Scientist: The target is the replication protein A 14 kDa subunit.

Target sequence: MGDVHEGPRPRIATSHLAQHLGKPVCFVGRLEKIHPSGKLFILSDGEGKNTTVELSEPLDEELSGVIEVVGRVTNQATIMCMSYVQFREDKSAFDLALYNEALKIIHEFPEYFPFGVIRND

Starting binder sequence: SRPRISIAEARSIVRRRFPSPRLAAVRRFFLRALSNLARLVRAAGGDEDDEERAQPFIHSFLRLAARLKRQASEPGGEEVATDLFSLALRQ

Co-folded model of the target and the binder:
């Protein structure tokens, strides 16, 4: 169960969470709030929809800006974080709305975006 | 009107919209998806009905390309556009 991150980890928006329950995903959003416990933080996606990210251990660093999370979607449609990366400050202008538009097309036409094609020799 | 856009025309549009070497990753993203579309249309038989079924994708995809071109035309926008599609392509 815990070793599924080697397979495809589709990039999703908040609206795709319900279709990925129990599955590994990659989510990119802007930090909105960190729960005082440090074990939850909230990201907004390019449509402004909030997603909760859960951590097994409290955060030990400050977070800001755009965050990329790899994790597993819980039955509550939250993301149990396996790892995260904060975008560098000079990338704060990253266009999440346009990113979400690209994701919508990829999810509507998955047959045209076969992941793994980049291993072409 | 509703003129059909062939896959070849779509590739030409993409090349014209993203001529800059700094947008090479963006251009590659669009061209790779269109190449996959072309392969799947050929596998299905390549007839007029197969190309017609591809039209909604082609139109949506070119609309995305137009929006990205507008972003890339802003000051510093090429780097933002490149970062966006570098993330999208690295799955």
């Amino acid at each position: 169960m815990g070793d599924v991150h080697e397979g495809p980890r589709p990039r999703i928006a908040t609206s795709h969470l319900a279709q990925h329950l129990g599955k590994p995903v990659c989510f990119v959003g802007r930090l909105e709030k960190i729960h005082p416990s440090g074990k939850l933080f909230i990201l907004s996606d390019g449509e402004g929809k909030n997603t909760t990210v859960e951590l097994s251990e409290p955060l030990d660093e400050e977070l800001s800006g755009v965050i990329e999370v790899v994790g597993r979607v819980t039955n509550q449609a939250t993301i149990m974080c396996m790892s995260y990366v904060q975008f560098r400050e000079d990338k704060s202008a990253f266009d999440l709305a346009l990113y979400n538009e690209a994701l919508k097309i990829i999810h509507e036409f998955p047959e045209y975006f076969p992941f793994g094609v980049i291993r072409n020799d | 009107s509703r003129p059909r856009i062939s896959i070849a025309e779509a590739r030409s549009i993409v090349r014209r919209r993203f001529p800059s070497p700094r947008l090479a990753a963006v251009r590659r993203f669009f061209l790779r998806a269109l190449s996959n579309l072309a392969r799947l249309v050929r596998a299905a038989g390549g007839d007029e009905d197969d190309e017609e079924r591809a039209q909604p994708f082609i139109h949506s995809f070119l609309r995305l390309a137009a929006r990205l071109k507008r972003q890339a035309s802003e000051p510093g926008g090429e780097e933002v556009a490149t970062d966006l599609f570098s993330l999208a392509l690295r799955q």

All structures and effects on binding here are computed predictions, not measurements.

In the first trial, what does p.Phe57Tyr do in the binder's third helix?

Colleague: It makes a far poorer predicted binder. Phe57 nestles among target Ile105, Phe109, Tyr112 and Phe113, and burying an added hydroxyl in that greasy patch may be costly. The variant cannot be placed reliably on the target, so its contacts are unknown.

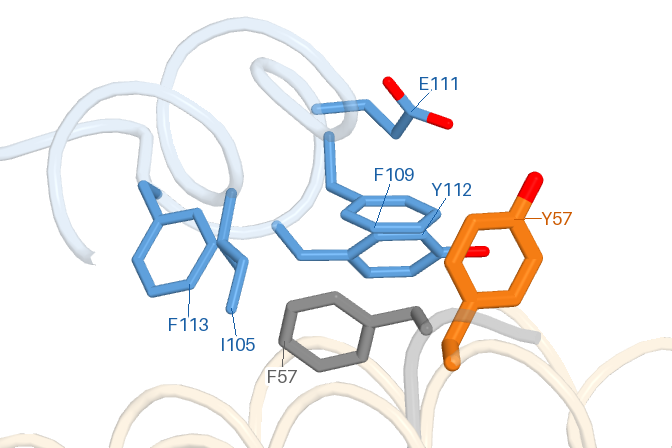
Binder p.Phe57Tyr, with the old side chain gray, the new one orange and target residues, including Ile105, Phe109, Tyr112 and Phe113, blue. Each close-up shows one of several predicted models, with close polar atoms joined by dashes; the text goes by what most predictions agree on, which may be fewer bonds.

Scientist: What about p.Asn36Trp in helix 2 with p.Glu79Trp in helix 4?

Colleague: The pair is expected to reduce affinity sharply. Binder Asn36 hydrogen-bonds to the backbone of target Tyr112, while Glu79 only grazes target Lys91. Tryptophan may spoil that bond or crowd the site, but there is no dependable structure and neither mutation is tried alone.

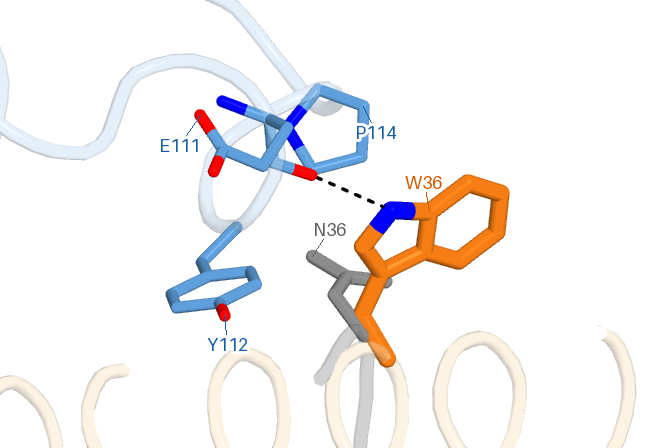
Binder p.Asn36Trp beside target Glu111, Tyr112 and Pro114.

Scientist: And p.Arg32Ile with p.Leu37Phe, both in helix 2?

Colleague: That is a poorer predicted binder than the start. Binder Arg32 brushes target Val117 and Ile118, and Leu37 rests against target Tyr112. A rigid ring might fit there less well than leucine, though the variant's placement is uncertain and either change could be responsible.

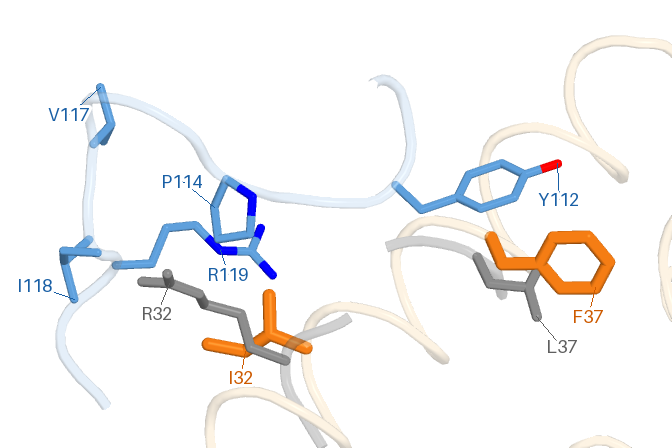
Binder p.Arg32Ile and p.Leu37Phe near target Tyr112, Pro114, Val117 and Ile118.

Scientist: How does p.Ala33Leu fare in the same helix?

Colleague: It is expected to reduce affinity. The binder's alanine lies directly against target Phe113, which suggests little room for a larger side chain. No trustworthy complex shows where the leucine would go.

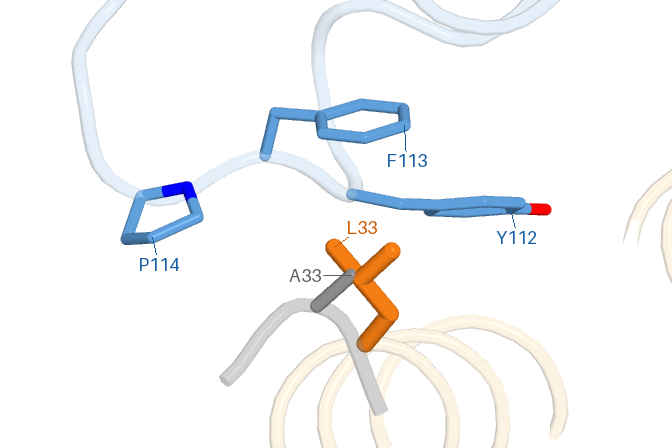
Binder p.Ala33Leu with target Tyr112, Phe113 and Pro114.

Scientist: What comes of p.Leu68Glu in helix 3 plus p.Leu89Ile in helix 4?

Colleague: A much poorer predicted binder, with no settled binding arrangement. Binder Leu68 meets target Leu98, whereas Leu89 has no lasting contact. Putting a charge against the target's leucine is a plausible cause, but the pairing leaves that open.

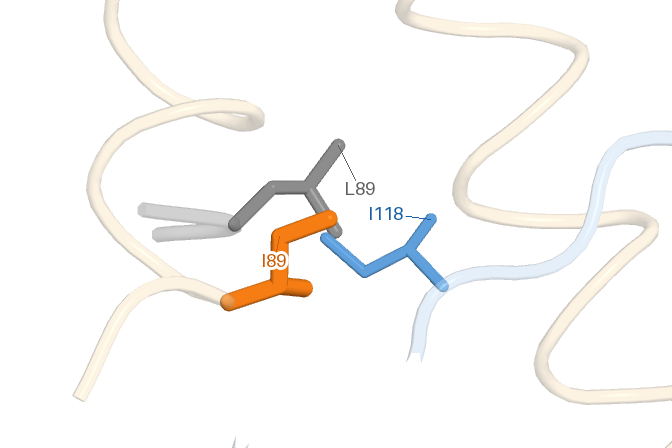
Binder p.Leu89Ile with target Ile118.

Scientist: Suppose helix 3 takes p.Phe57Ile and p.Gln71Gly.

Colleague: Predicted affinity falls steeply, so the start remains the best design so far. The binder gives up its ring in the target's aromatic patch and the glutamine beside target Leu98. Glycine may also loosen the helix. The new contacts cannot be modelled with confidence.

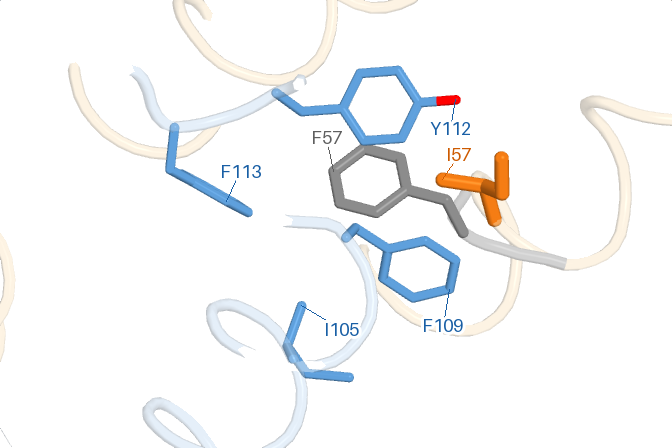
Binder p.Phe57Ile among target Ile105, Phe109, Tyr112 and Phe113.

Scientist: What about p.Phe61Leu with p.Leu68Ala, also in helix 3?

Colleague: This is a far better predicted binder, and both mutations carry forward. Binder Phe61 presses on target Phe113, while Leu61 just skims it and Ile105. Ala68 likewise keeps only a light touch on target Leu98. Elsewhere, binder Arg90 gains a backbone hydrogen bond to target Arg11. Smaller side chains may let the helices seat more comfortably, but the contacts don't explain so large a gain or say which mutation supplies it.

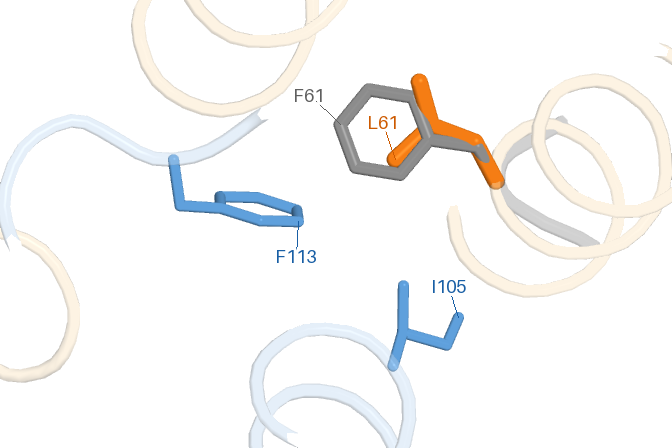
Binder p.Phe61Leu beside target Ile105 and Phe113.

Scientist: On that background, what do p.Glu79Arg and p.Arg90Glu do in helix 4?

Colleague: Predicted affinity is about the same, and neither is kept. Binder Glu90 retains the backbone bond to target Arg11 and replaces a like-charge pairing with a salt bridge. Position 79, however, loses the salt bridge it now has with target Lys91, so the effects may cancel.

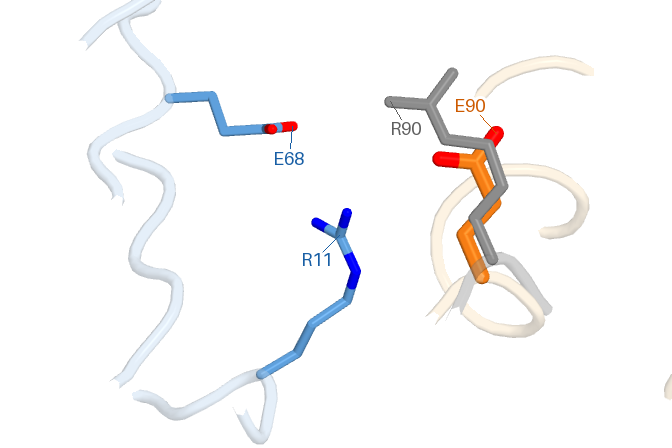
Binder p.Arg90Glu near target Arg11 and Glu68.

Scientist: And p.Leu40Pro in helix 2 with p.Leu64Pro in helix 3?

Colleague: They are expected to reduce affinity greatly. Binder Leu40 covers target Glu111 and Tyr112, and Leu64 lies along target Glu101, Ala102 and Ile105. No reliable complex emerges. Proline lacks the backbone hydrogen a helix needs, so it probably disrupts both shape and packing.

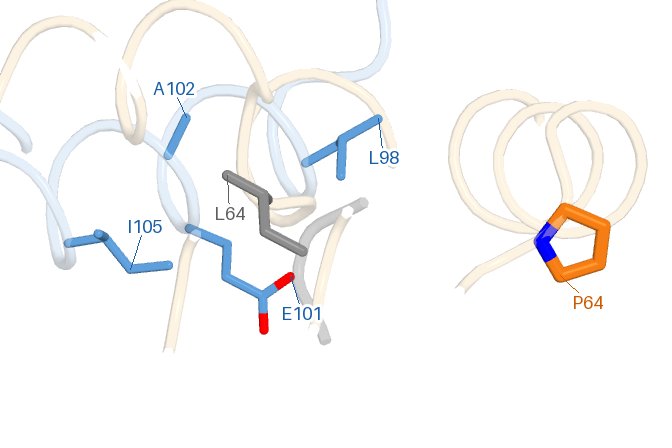
Binder p.Leu64Pro, laid onto the earlier design's pose, with target Leu98, Glu101, Ala102 and Ile105.

Scientist: What does p.Ala88Leu do in helix 4?

Colleague: It is expected to enhance affinity and joins the best design so far. The alanine scarcely reaches target Phe115, whereas leucine settles against target Tyr99, plausibly filling spare hydrophobic space. Binder Arg67 gains a salt bridge to target Asp95 and contact with Leu98, and binder Gln71 also meets Asp95. Backbone hydrogen bonds from binder Leu87 and Arg90 to target Arg11 disappear, so they seem dispensable.

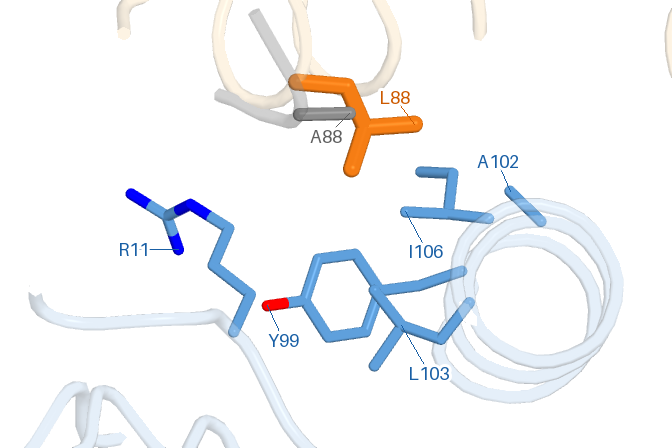
Binder p.Ala88Leu with target Arg11, Tyr99, Ala102, Leu103 and Ile106.

Scientist: How about p.Phe57Trp together with p.Gln71Lys?

Colleague: The result is a poorer predicted binder. Trp57 keeps the target's aromatic neighbours but loses target Ile105. Lys71 forms a salt bridge to target Asp95 as binder Arg67 loses its own. With the tyrosine and isoleucine variants, this suggests phenylalanine fits position 57 particularly well, though only tyrosine is tried alone.

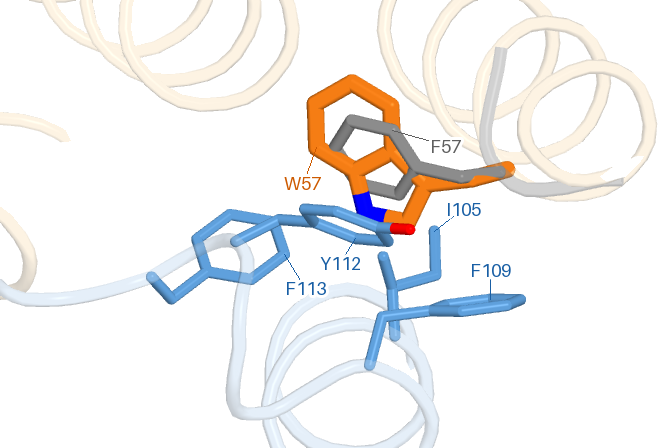
Binder p.Phe57Trp among target Ile105, Phe109, Tyr112 and Phe113.

Scientist: What if helix 3 carries p.Arg67Ala and p.Gln71Arg?

Colleague: Expected affinity hardly moves, and the pair is dropped. Alanine forfeits binder Arg67's salt bridges to target Asp95 and Glu101, while Arg71 makes one to Asp95 and stays against target Leu98. A positive charge one turn along the helix may compensate.

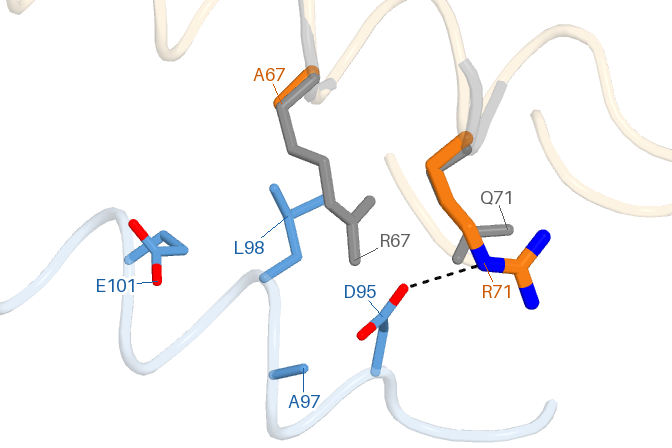
Binder p.Arg67Ala and p.Gln71Arg near target Asp95, Leu98 and Glu101.

Scientist: And p.Ala54Gln, earlier in that helix?

Colleague: It is neither a better nor a poorer predicted binder, so alanine stays. Both side chains only graze target Tyr112. Binder Arg53 picks up contacts with target Glu108, Phe109 and Glu111, without evident benefit.

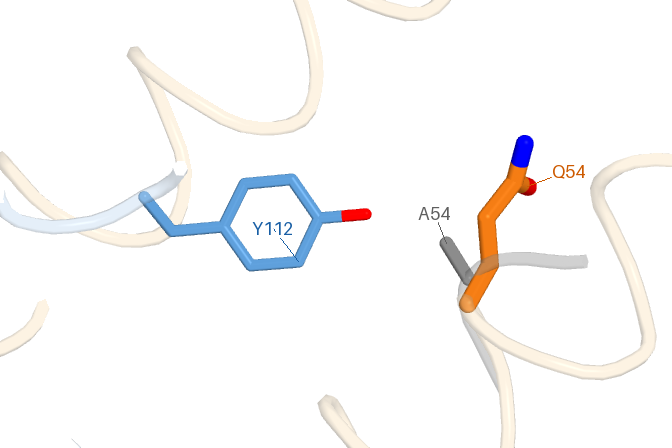
Binder p.Ala54Gln beside target Tyr112.

Scientist: What happens with p.Leu87Trp in helix 4 and p.Gln91Phe at the binder's tail?

Colleague: They make a much poorer predicted binder. Position 87 keeps target Arg11 but trades target Phe94 for Glu68 and Phe87. Position 91 shifts from target Phe115 to Arg11. The bulky rings may fit awkwardly around that arginine, or losing Phe94 may matter.

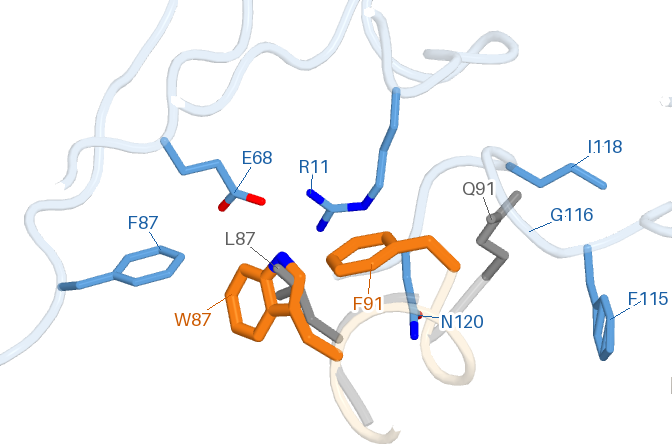
Binder p.Leu87Trp and p.Gln91Phe with target Arg11, Glu68, Phe87 and Phe115.

Scientist: How do p.Leu61Asp and p.Ala68Phe compare with the best design so far?

Colleague: They are expected to reduce affinity by a wide margin. Binder Asp61 loses the light contact with target Ile105 and puts a charge near Phe113, where shedding water is probably costly. Phe68 restores bulk against target Leu98, perhaps undoing the earlier fit. Several neighbouring contacts shift too, and neither mutation can be singled out.

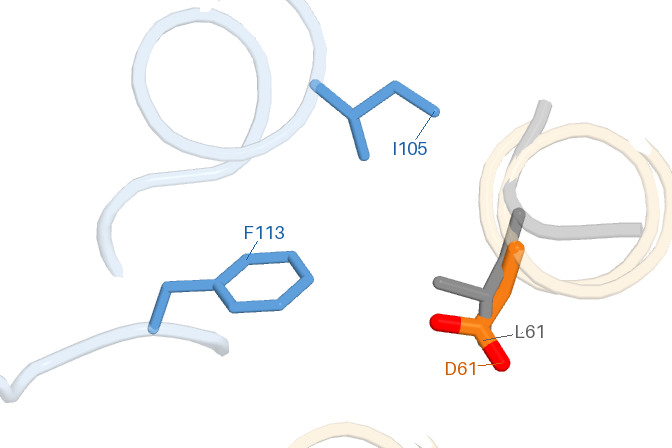
Binder p.Leu61Asp beside target Ile105 and Phe113.

Scientist: What of p.Ala33Val with p.Phe85Leu?

Colleague: That variant is a far poorer predicted binder. Val33 reaches target Pro114 as well as Phe113, but binder Phe29, Asn36 and Leu40 lose packing against target Ile106, Tyr112 and Glu111, respectively. Extra bulk may push helix 2 away, consistent with the leucine result at position 33. In helix 4, position 85 also loses a faint contact with target Leu98 and could share the blame.

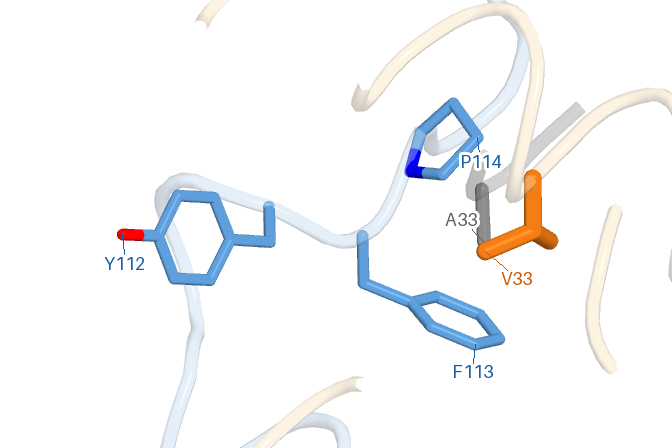
Binder p.Ala33Val with target Tyr112, Phe113 and Pro114.

Scientist: And p.Gln71Asp alongside p.Leu87Val?

Colleague: Predicted binding is essentially unchanged, so neither carries forward. Binder Asp71 puts a like charge near target Asp95, and Arg67 loses its salt bridge there. Val87 keeps target Phe94 and adds target Phe87 and a backbone hydrogen bond to Arg11, while binder Arg90 pairs with target Glu68. Gains and losses may balance.

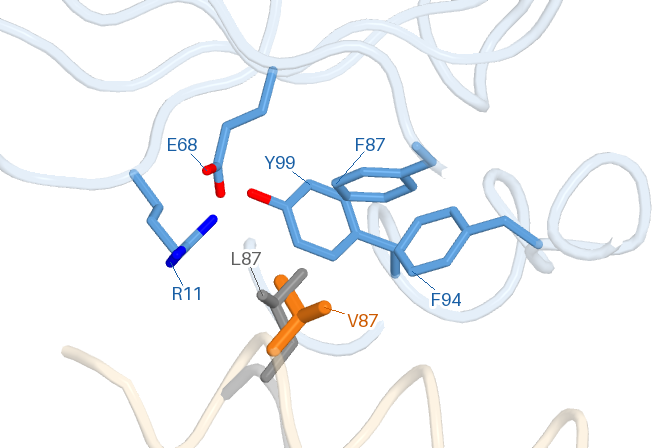
Binder p.Leu87Val near target Arg11, Glu68, Phe87, Phe94 and Tyr99.

Scientist: What do p.Asp83Arg and p.Leu84Val do in helix 4?

Colleague: Together they are expected to enhance affinity, and both are kept. Binder Asp83 has a salt bridge with target Lys91. Arg83 instead hydrogen-bonds to the backbone of target Arg88 and Ser92 and leans on Phe94. Val84 retains leucine's contacts with target Phe94, Asp95, Leu98 and Tyr99. Arginine's reach and hydrogen-bond donors seem suited to this target loop, although the smaller valine could contribute too.

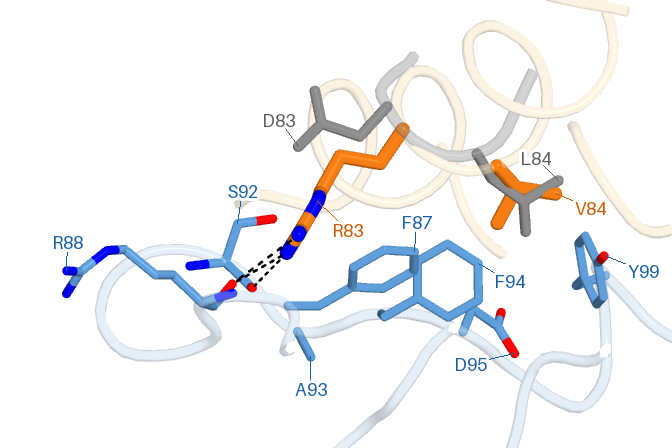
Binder p.Asp83Arg and p.Leu84Val with target Arg88, Ser92, Phe94, Asp95 and Tyr99.

Scientist: Which design comes out best overall?

Colleague: The one carrying p.Phe61Leu, p.Leu68Ala, p.Asp83Arg, p.Leu84Val and p.Ala88Leu. It is a far better predicted binder than the start, with a confidently modelled interface.

Its sequence: SRPRISIAEARSIVRRRFPSPRLAAVRRFFLRALSNLARLVRAAGGDEDDEERAQPFIHSLLRLAARAKRQASEPGGEEVATRVFSLLLRQ

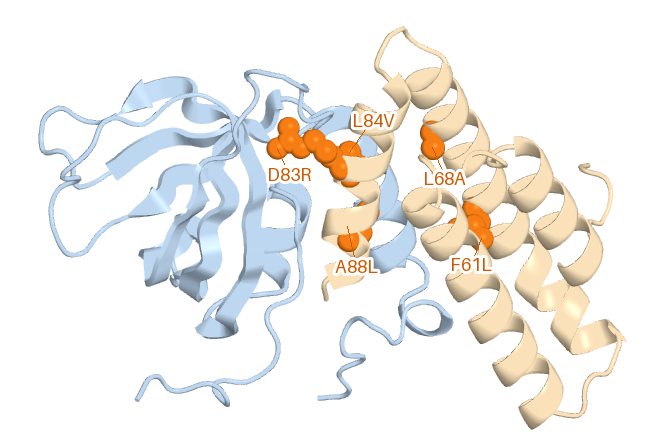
The whole final complex, with the target pale blue, the binder pale orange and side chains that differ from the start as orange spheres.

Scientist: So what does this target want from a binder?

Colleague: The predictions favor closely fitted hydrophobic side chains over two patches. Around target Phe109, Tyr112 and Phe113, they favor binder Phe57 and a small Ala33, supported by Phe29, Leu37, Leu40 and the hydrogen bond from Asn36. Around target Phe94, Leu98 and Tyr99, they favor medium-sized aliphatic residues at binder positions 84, 87 and 88, with the clearest evidence for Leu88. Between the patches, binder Leu64 lies along the target helix, and the smaller Leu61 and Ala68 are favored as a pair.

At the polar edge, they favor binder Arg83 reaching the target's loop backbone, in combination with Val84. Charge changes at binder positions 67, 71, 79 and 90 bring no net predicted gain in the combinations tried.

They argue against replacing Phe57 or enlarging Ala33. Less certainly, since these mutations come in pairs, they also disfavor proline or glycine in the contact helices, acids at 61 or 68, and tryptophan at 36 or 87.